The binder, an antibody Fv, covers a long loop of an archaeal DUF1858 domain-containing protein, together with parts of the neighbouring helices. This surface mixes hydrophobic side chains, charged groups and exposed backbone.

Target sequence: MITKESIIGDVLKKYPDSAEVMFKHGLHCIGCRVSAYESIENGCKVHGMDEKQVDALVKEINKSIRA

Starting Fv: VH: QVQLVQSGAEVKKPGSSVKVSCKASGGTSNLYYIGWVRQAPGQGLEWVGSVFVLFSYANYARKFQGRVTITADKSSNIAYMELTSLRFEDTAVYYCAREGFERPVPGSGKTYEFEYVWGQGTTVTVSS VL: QSALTQPPSASGSPGQSVTISCTGTYNDVGDYNYVSWYQQHAGKVPKLMIFEDNRRASGVPDRFSGSKSGNTASLTVSGLQAEDEADYYCSSIVVKSYLEVFGGGTKLTVL

Co-folded model of the target and the binder:
Amino acid sequence: MITKESIIGDVLKKYPDSAEVMFKHGLHCIGCRVSAYESIENGCKVHGMDEKQVDALVKEINKSIRA
Amino acid sequence: QVQLVQSGAEVKKPGSSVKVSCKASGGTSNLYYIGWVRQAPGQGLEWVGSVFVLFSYANYARKFQGRVTITADKSSNIAYMELTSLRFEDTAVYYCAREGFERPVPGSGKTYEFEYVWGQGTTVTVSS
Amino acid sequence: QSALTQPPSASGSPGQSVTISCTGTYNDVGDYNYVSWYQQHAGKVPKLMIFEDNRRASGVPDRFSGSKSGNTASLTVSGLQAEDEADYYCSSIVVKSYLEVFGGGTKLTVL
């Protein structure tokens, strides 16, 4: 459902509890001047995360949505 | 729609502390940051630090490490900046600023909007 | 303390375009930093104009634009108007650590 191409702001609006998952994975600037309109992939990239870390974050977000 | 109101002007002696408050009203989200920026007379803007209100996660400019504490009370929507061991060069206007997502203007076609709003500033004067 | 370098002043006539530069090291302006621009009229609080290098804040006219290339960010004001006379500050945020640094400011004069 949520993919690495999903826009961070859209995910947070629809699934607010995903903020904690993002924060725990190192996305400490969510909804700020540096990631307001970024995709999960691009937001992660500028936070210095590699592709495996992006995939892990997306998996955990989707797990939290299904719970 | 979001408005920030800061506490009033302060006159302090060197070596003392100041605690400036910043109350947010009119917001629709708890996912926001409060940043603190100061401006000495005739000088430019200088970042002091910020806090992510939901998790009380704060970051400080290295210059202020050990002298500044930035906190937030999400139940009251008030953030605080406390600066200790004041020096004459700490004389400045201290601004708070809020950044986060808010509901867009009705009729805009958007489901959320990024907003960045400044407080009115708090003058802190350090003099003997 | 390391700061972003801006020209202290810039000027242009009404209707012209003016570009204000903001230069740092790779660690201050680069792939892992985002630049913001602020306008401050004399005696007023600052206003965010540009964030995420090139996004206009809400309500900012499209004659204000931002760009970034290498270690230099630029604010361009096209169709210069008298009300654009103000101080302009850039800032850079290291995204990973959310540490911010400001440039020294540029006084823009409309001739």

Every structure and effect described here comes from computational prediction, not measurement. Numbering is sequential along each chain. Binder residues are marked heavy-chain or light-chain, and all others belong to the target. Each candidate is made from, and compared with, the best design so far, called the parent.

## Candidate 1

Would heavy-chain Tyr57→Leu / light-chain Ile93→Phe compromise the binder's hold? Yes, it is predicted to loosen, so the parent stays.

The leucine still lies against Phe23 and His28 but cannot supply the tyrosine's hydrogen bond to His28. The phenylalanine keeps contact with Val34 and loses Arg33. Heavy-chain Tyr33 also loses its bonds to the target backbone. Either mutation could be responsible.

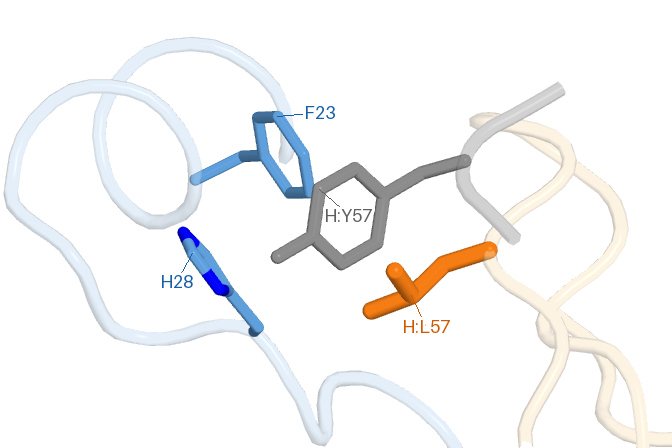
Heavy-chain Tyr57→Leu beside Phe23 and His28, with the old side chain gray, the new one orange and target residues blue. These views use one predicted model apiece and draw its polar contacts as dashes; a bond that most other predictions lack is treated as absent in the text.

## Candidate 2

What does heavy-chain Tyr33→Trp do to affinity? Predicted affinity stays about level, and the parent is retained.

In CDR-H1, tyrosine hydrogen-bonds to the backbone of His28 and Ile30 and touches Cys32. Tryptophan keeps only the Ile30 bond, suggesting that the other contacts are dispensable or compensated.

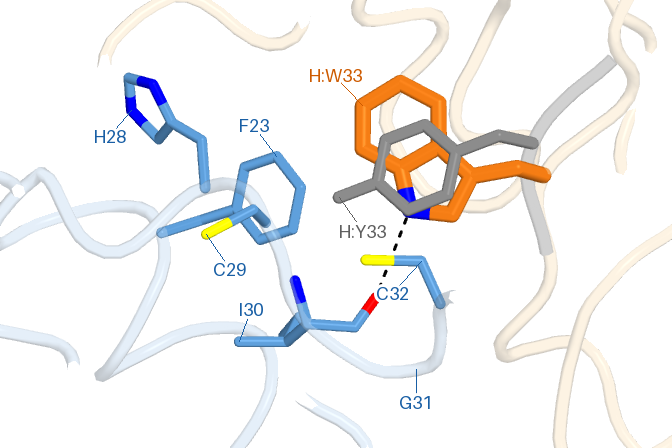
Heavy-chain Tyr33→Trp near Phe23 and the stretch from His28 to Cys32.

## Candidate 3

Does heavy-chain Phe52→Leu / Glu102→Asp / Tyr112→Trp weaken binding? No, modelled binding strengthens, and this becomes the parent.

The CDR-H3 tryptophan keeps the tyrosine's contacts with Gly9, Asp10 and Tyr37, reaches Lys13 and Ala36, and hydrogen-bonds to Asp10. The leucine keeps Phe23 but gives up Ile30, while neither acidic residue steadily engages the target. The broader ring is a plausible contributor, though it is not tested alone.

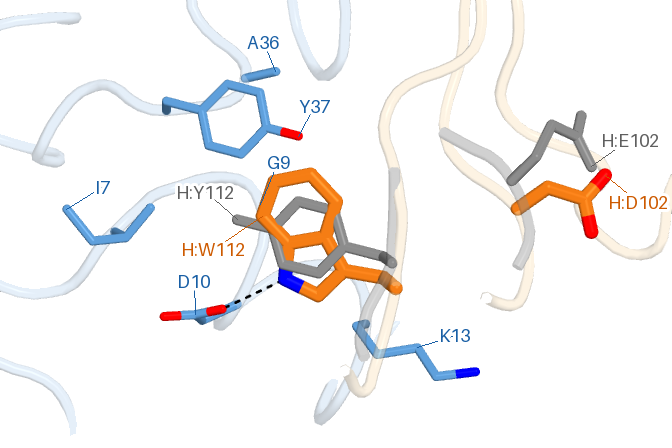
Heavy-chain Tyr112→Trp / Glu102→Asp with Gly9, Asp10, Lys13, Ala36 and Tyr37.

## Candidate 4

Is light-chain Ile93→Glu favourable for binding? No, the prediction is unfavourable, and the mutation is dropped.

This CDR-L3 isoleucine rests against Arg33 and Val34. Glutamate forms a salt bridge with Arg33, but heavy-chain Glu99 and light-chain Glu100 already pair with that arginine. A third carboxylate may cost more in repulsion and lost hydration than it returns.

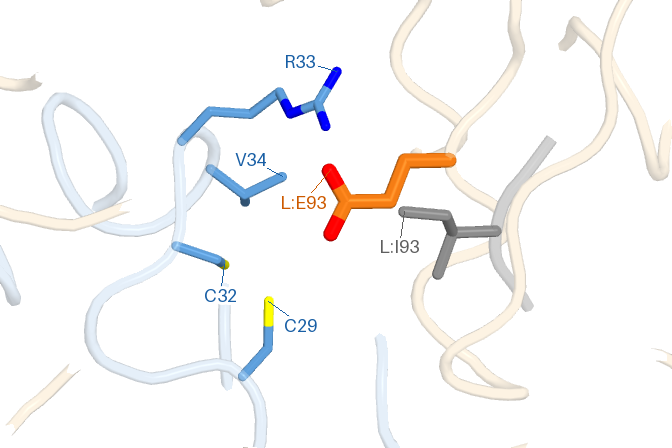
Light-chain Ile93→Glu near Cys29, Cys32, Arg33 and Val34.

## Candidate 5

Would light-chain Arg55→Met / Ser91→Trp / Lys96→Tyr compromise the hold? Yes, the predicted loss is large, and the parent stands.

Methionine loses the arginine's contact with Tyr37. The other two positions only graze the target, before and after. Light-chain Glu52 also loses hold of Arg33, Val34 and Ala36, so added bulk may disturb the surrounding packing, but no single cause can be picked out.

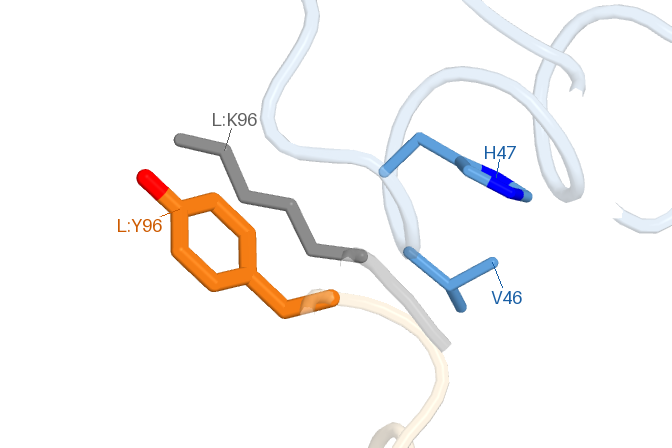
Light-chain Lys96→Tyr beside Val46 and His47.

## Candidate 6

What does heavy-chain Gly100→Tyr do to affinity? It reduces predicted affinity, so glycine stays.

Glycine brushes Gly31, whereas tyrosine finds no lasting partner. Heavy-chain Asp102 gains a salt bridge to Lys13, but heavy-chain Phe101 loses Gly9 and heavy-chain Trp112 loses Lys13. CDR-H3 may need glycine's small size or flexibility to place those rings.

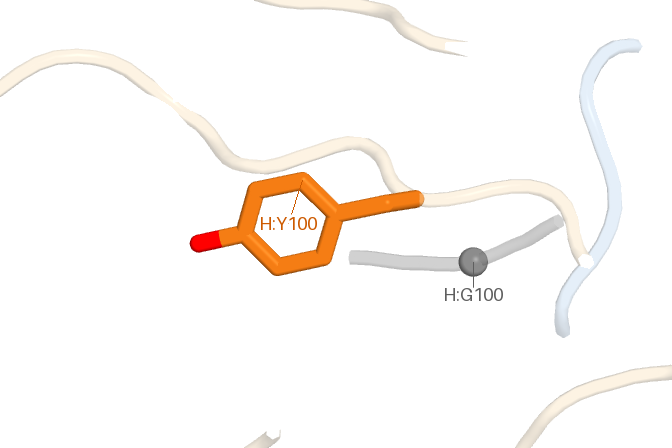
Heavy-chain Gly100→Tyr, with the old binder overlaid on the new pose and no target residue near enough to draw.

## Candidate 7

Does heavy-chain Tyr33→Trp / Phe114→Leu weaken binding? No, computed binding strengthens, and both mutations carry forward.

Leucine retains Cys32, Arg33 and a backbone hydrogen bond to Tyr37, while shedding the ring's packing against Gly31, Ala36 and Tyr37. Tryptophan bonds to the Ile30 backbone and this time touches Cys32. It was neutral alone in an earlier parent, so the gain may reflect the leucine's fit or the combination.

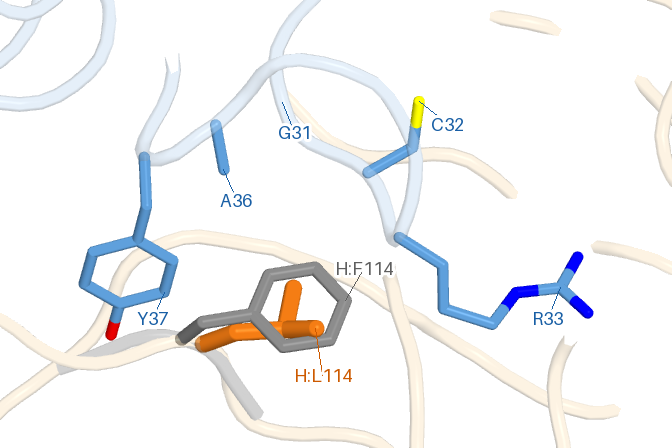
Heavy-chain Phe114→Leu among Gly31, Cys32, Arg33, Ala36 and Tyr37.

## Candidate 8

Is heavy-chain Leu114→Asn / light-chain Ser36→Asn / light-chain Glu100→Lys a favourable change? No, it is predicted to be strongly unfavourable and is discarded.

All three positions lose touch with Arg33. Lysine replaces a salt-bridge partner with a like charge, and the heavy-chain asparagine removes hydrophobic cover from Cys32 and Arg33. Together the mutations probably disrupt the arginine's pocket.

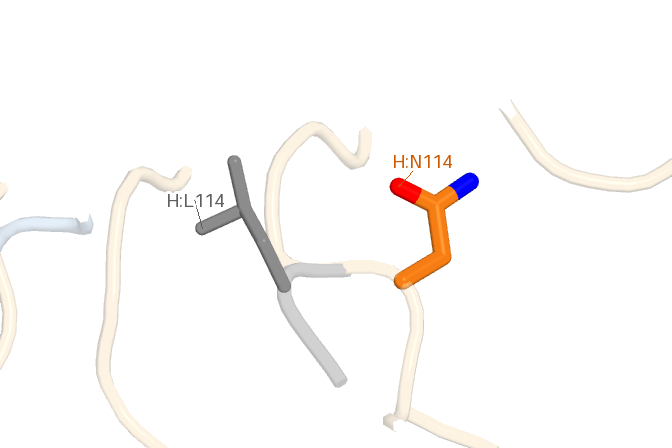
Heavy-chain Leu114→Asn, with the old binder overlaid on the new pose and no target residue within drawing range.

## Candidate 9

Would heavy-chain Phe55→Ile / heavy-chain Tyr116→Glu / light-chain Tyr98→Trp compromise the hold? Yes, the modelled hold is far weaker, and the parent remains.

Isoleucine keeps Glu20 and Phe23 but loses Ala19, while tryptophan preserves contact with Cys29 and Cys32. Glutamate trades aromatic packing against Arg33 for another salt bridge. As in candidate 4, extra acid may suit this pocket poorly, although here its effect is not isolated.

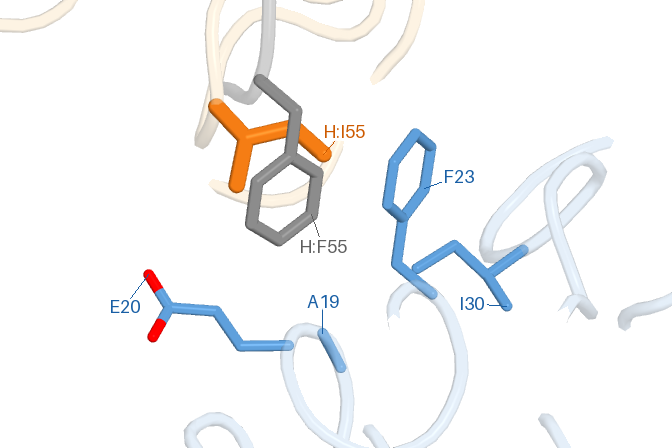
Heavy-chain Phe55→Ile near Ala19, Glu20, Phe23 and Ile30.

## Candidate 10

What does heavy-chain Tyr57→Arg / light-chain Arg55→Gln do to affinity? Expected affinity falls, so neither is kept.

The new arginine still touches Phe23 and hydrogen-bonds to His28, but no longer packs against that histidine. Glutamine stays against Tyr37 while losing the parent's bond to its backbone. Either loss could matter.

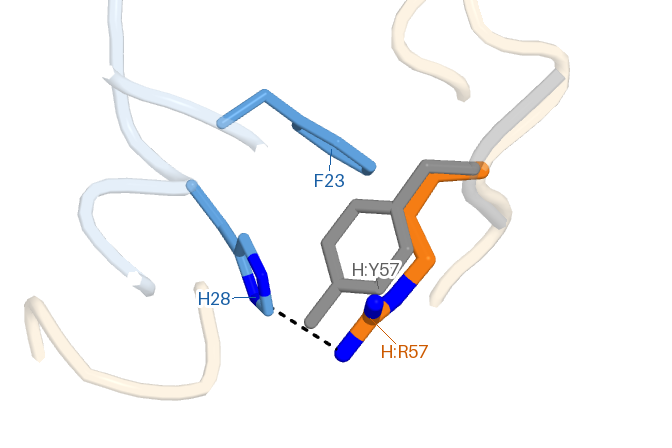
Heavy-chain Tyr57→Arg beside Phe23 and His28.

## Candidate 11

Does heavy-chain Phe55→Leu / light-chain Tyr34→Leu / light-chain Tyr98→Trp weaken binding? Yes, predicted binding drops sharply, and the parent stays.

The binder cannot be placed reliably, so its new contacts are unknown. In the parent, heavy-chain Phe55 covers Ala19, Glu20 and Phe23, and light-chain Tyr98 meets Cys29 and Cys32. Light-chain Tyr34 touches Val34 and Val46 and hydrogen-bonds to Glu38, a bond leucine's side chain cannot make.

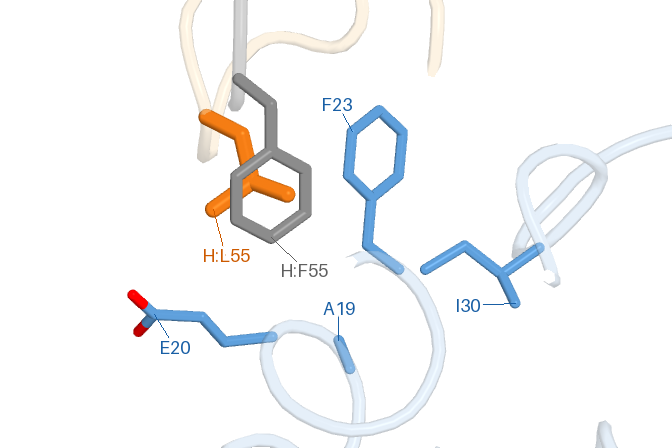
Heavy-chain Phe55→Leu with Ala19, Glu20, Phe23 and Ile30.

## Candidate 12

Is heavy-chain Leu31→Tyr favourable for binding? No, it is computed to be unfavourable, and leucine is retained.

This CDR-H1 leucine nestles among Leu12, Ala19, Ile30 and Gly31. Tyrosine reaches Pro16 and bonds to its backbone but leaves Leu12 and Gly31, while heavy-chain Phe55 loses Ala19. The longer ring seems to fit this hydrophobic patch less well.

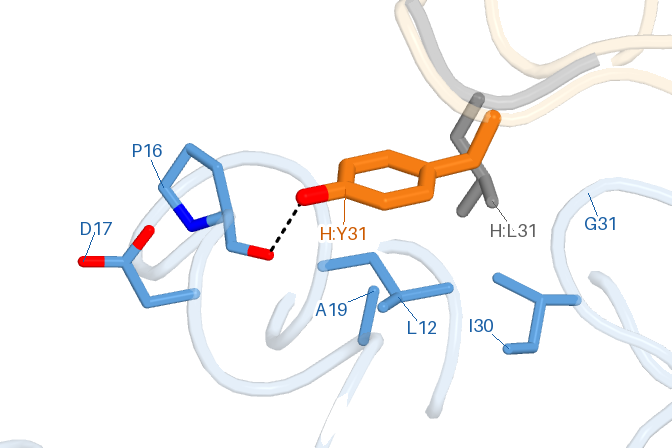
Heavy-chain Leu31→Tyr near Leu12, Pro16, Ala19, Ile30 and Gly31.

## Candidate 13

Would heavy-chain Phe55→Ala compromise the hold? Yes, severely according to the prediction, so the parent stands.

Alanine keeps contact with Phe23 but no longer reaches Ala19 or Glu20. This single mutation isolates the CDR-H2 ring, whose value probably lies in covering that helical face.

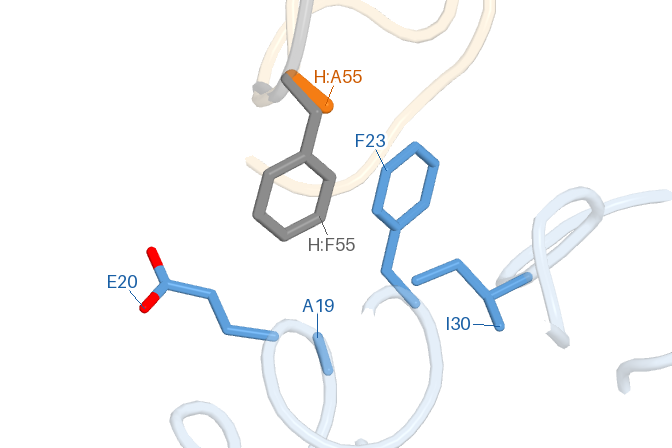
Heavy-chain Phe55→Ala near Ala19, Glu20, Phe23 and Ile30.

## Candidate 14

What does heavy-chain Leu114→Phe / heavy-chain Tyr116→Ala / light-chain Glu100→Thr do to affinity? It greatly reduces modelled affinity, and the candidate is set aside.

All three old residues contact Arg33, and none of the replacements does so steadily. Earlier parents tolerate the phenylalanine, so suspicion falls on the lost tyrosine ring and salt bridge, whose shares cannot be separated.

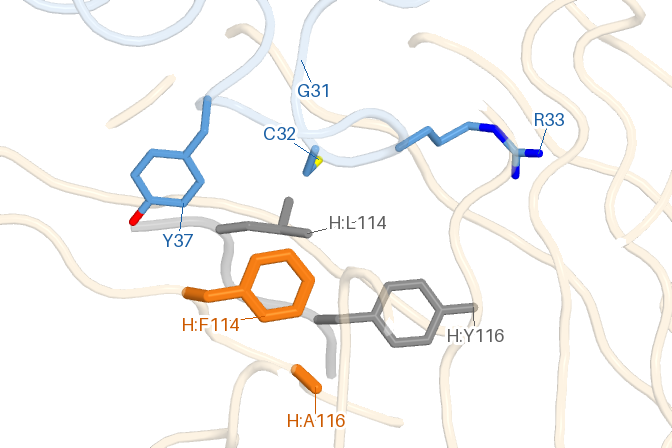
Heavy-chain Leu114→Phe / Tyr116→Ala with Gly31, Cys32, Arg33 and Tyr37.

## Candidate 15

Does light-chain Ser97→Pro weaken binding? No, it strengthens predicted binding and joins the parent.

Neither residue has a stable contact with the target, and some contacts elsewhere disappear, so the contacts do not explain the gain. Proline may steady CDR-L3 by restricting its backbone.

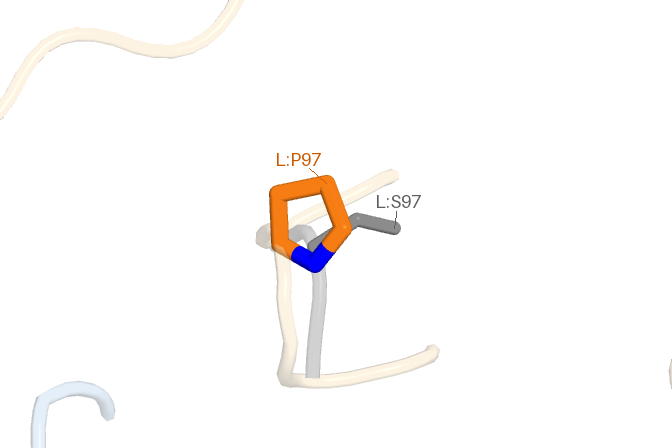
Light-chain Ser97→Pro, with no target residue close enough to show.

## Candidate 16

Is heavy-chain Phe101→Tyr / heavy-chain Tyr116→Phe / light-chain Val29→Asp a favourable change? Yes, the prediction is favourable, and all three carry forward.

The new tyrosine keeps the ring's contacts with Gly9, Leu12, Gly31 and Ala36, and adds hydrogen bonds to the backbone of Gly31, Cys32, Val34 and Ala36. A hydroxyl can both donate and accept, which suits an exposed loop. The phenylalanine still covers Arg33, and the light-chain position stays off the interface. The hydroxyl is the likeliest contributor, though it is not isolated.

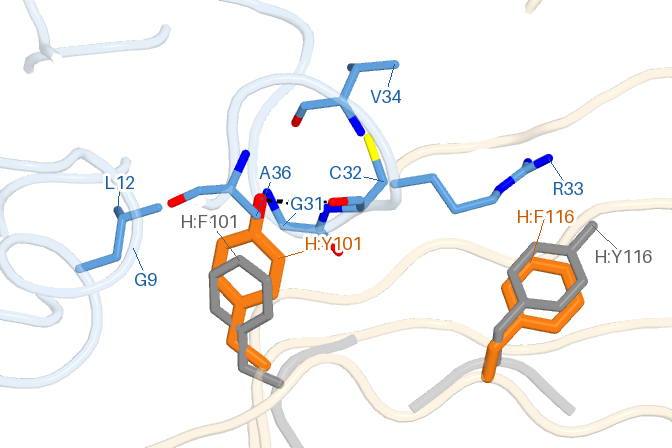
Heavy-chain Phe101→Tyr / Tyr116→Phe with Gly9, Leu12, Gly31 through Val34, and Ala36.

## Candidate 17

Would light-chain Lys96→Arg compromise the hold? That is unlikely, as the predicted hold is about the same, and the parent is kept.

Lysine only skims His47 and Gly48, whereas arginine settles against both. The charge is unchanged, and closer packing at this edge apparently adds little.

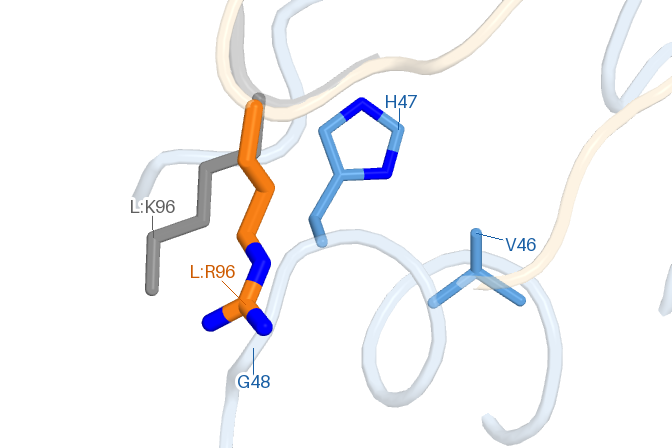
Light-chain Lys96→Arg beside Val46, His47 and Gly48.

## What the target wants

Candidate 16 is the best design overall, with a confidently modelled interface and far better predicted binding than the start.

Its sequence: VH: QVQLVQSGAEVKKPGSSVKVSCKASGGTSNLYWIGWVRQAPGQGLEWVGSVLVLFSYANYARKFQGRVTITADKSSNIAYMELTSLRFEDTAVYYCAREGYDRPVPGSGKTWELEFVWGQGTTVTVSS VL: QSALTQPPSASGSPGQSVTISCTGTYNDDGDYNYVSWYQQHAGKVPKLMIFEDNRRASGVPDRFSGSKSGNTASLTVSGLQAEDEADYYCSSIVVKPYLEVFGGGTKLTVL

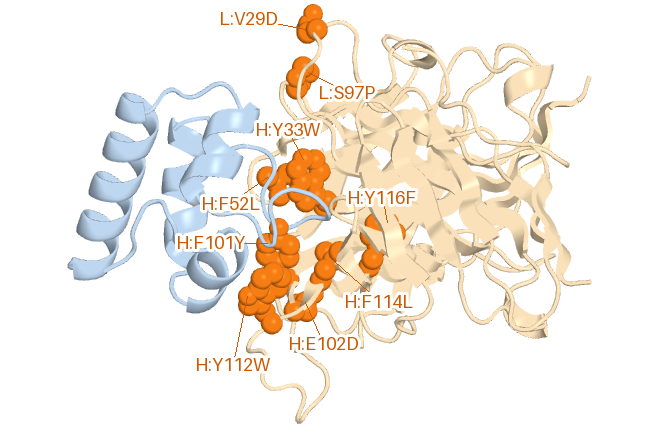
The final complex, with the target pale blue, the binder pale orange and side chains that differ from the start as orange spheres.

The predictions favour a mixed pocket around target Arg33, with charge from heavy-chain Glu99 and light-chain Glu100 and hydrophobic walls from heavy-chain Leu114 and an aromatic ring at heavy-chain position 116. On the helical face they favour compact heavy-chain Leu31 and the ring of heavy-chain Phe55. Less directly, they support aromatics that can also hydrogen-bond: heavy-chain Tyr101 at the loop backbone, heavy-chain Trp112 at Asp10, heavy-chain Tyr57 beside His28 and light-chain Tyr34 at Glu38. Heavy-chain Gly100 and light-chain Pro97 are preferred too, perhaps for loop shape.

They disfavour removing the acid at light-chain position 100, adding further acids around Arg33, shrinking heavy-chain Phe55, and placing a bulky ring at heavy-chain position 31 or 100. On this surface, a new salt bridge or hydrogen bond is not enough to improve predicted binding when it displaces well-fitted packing.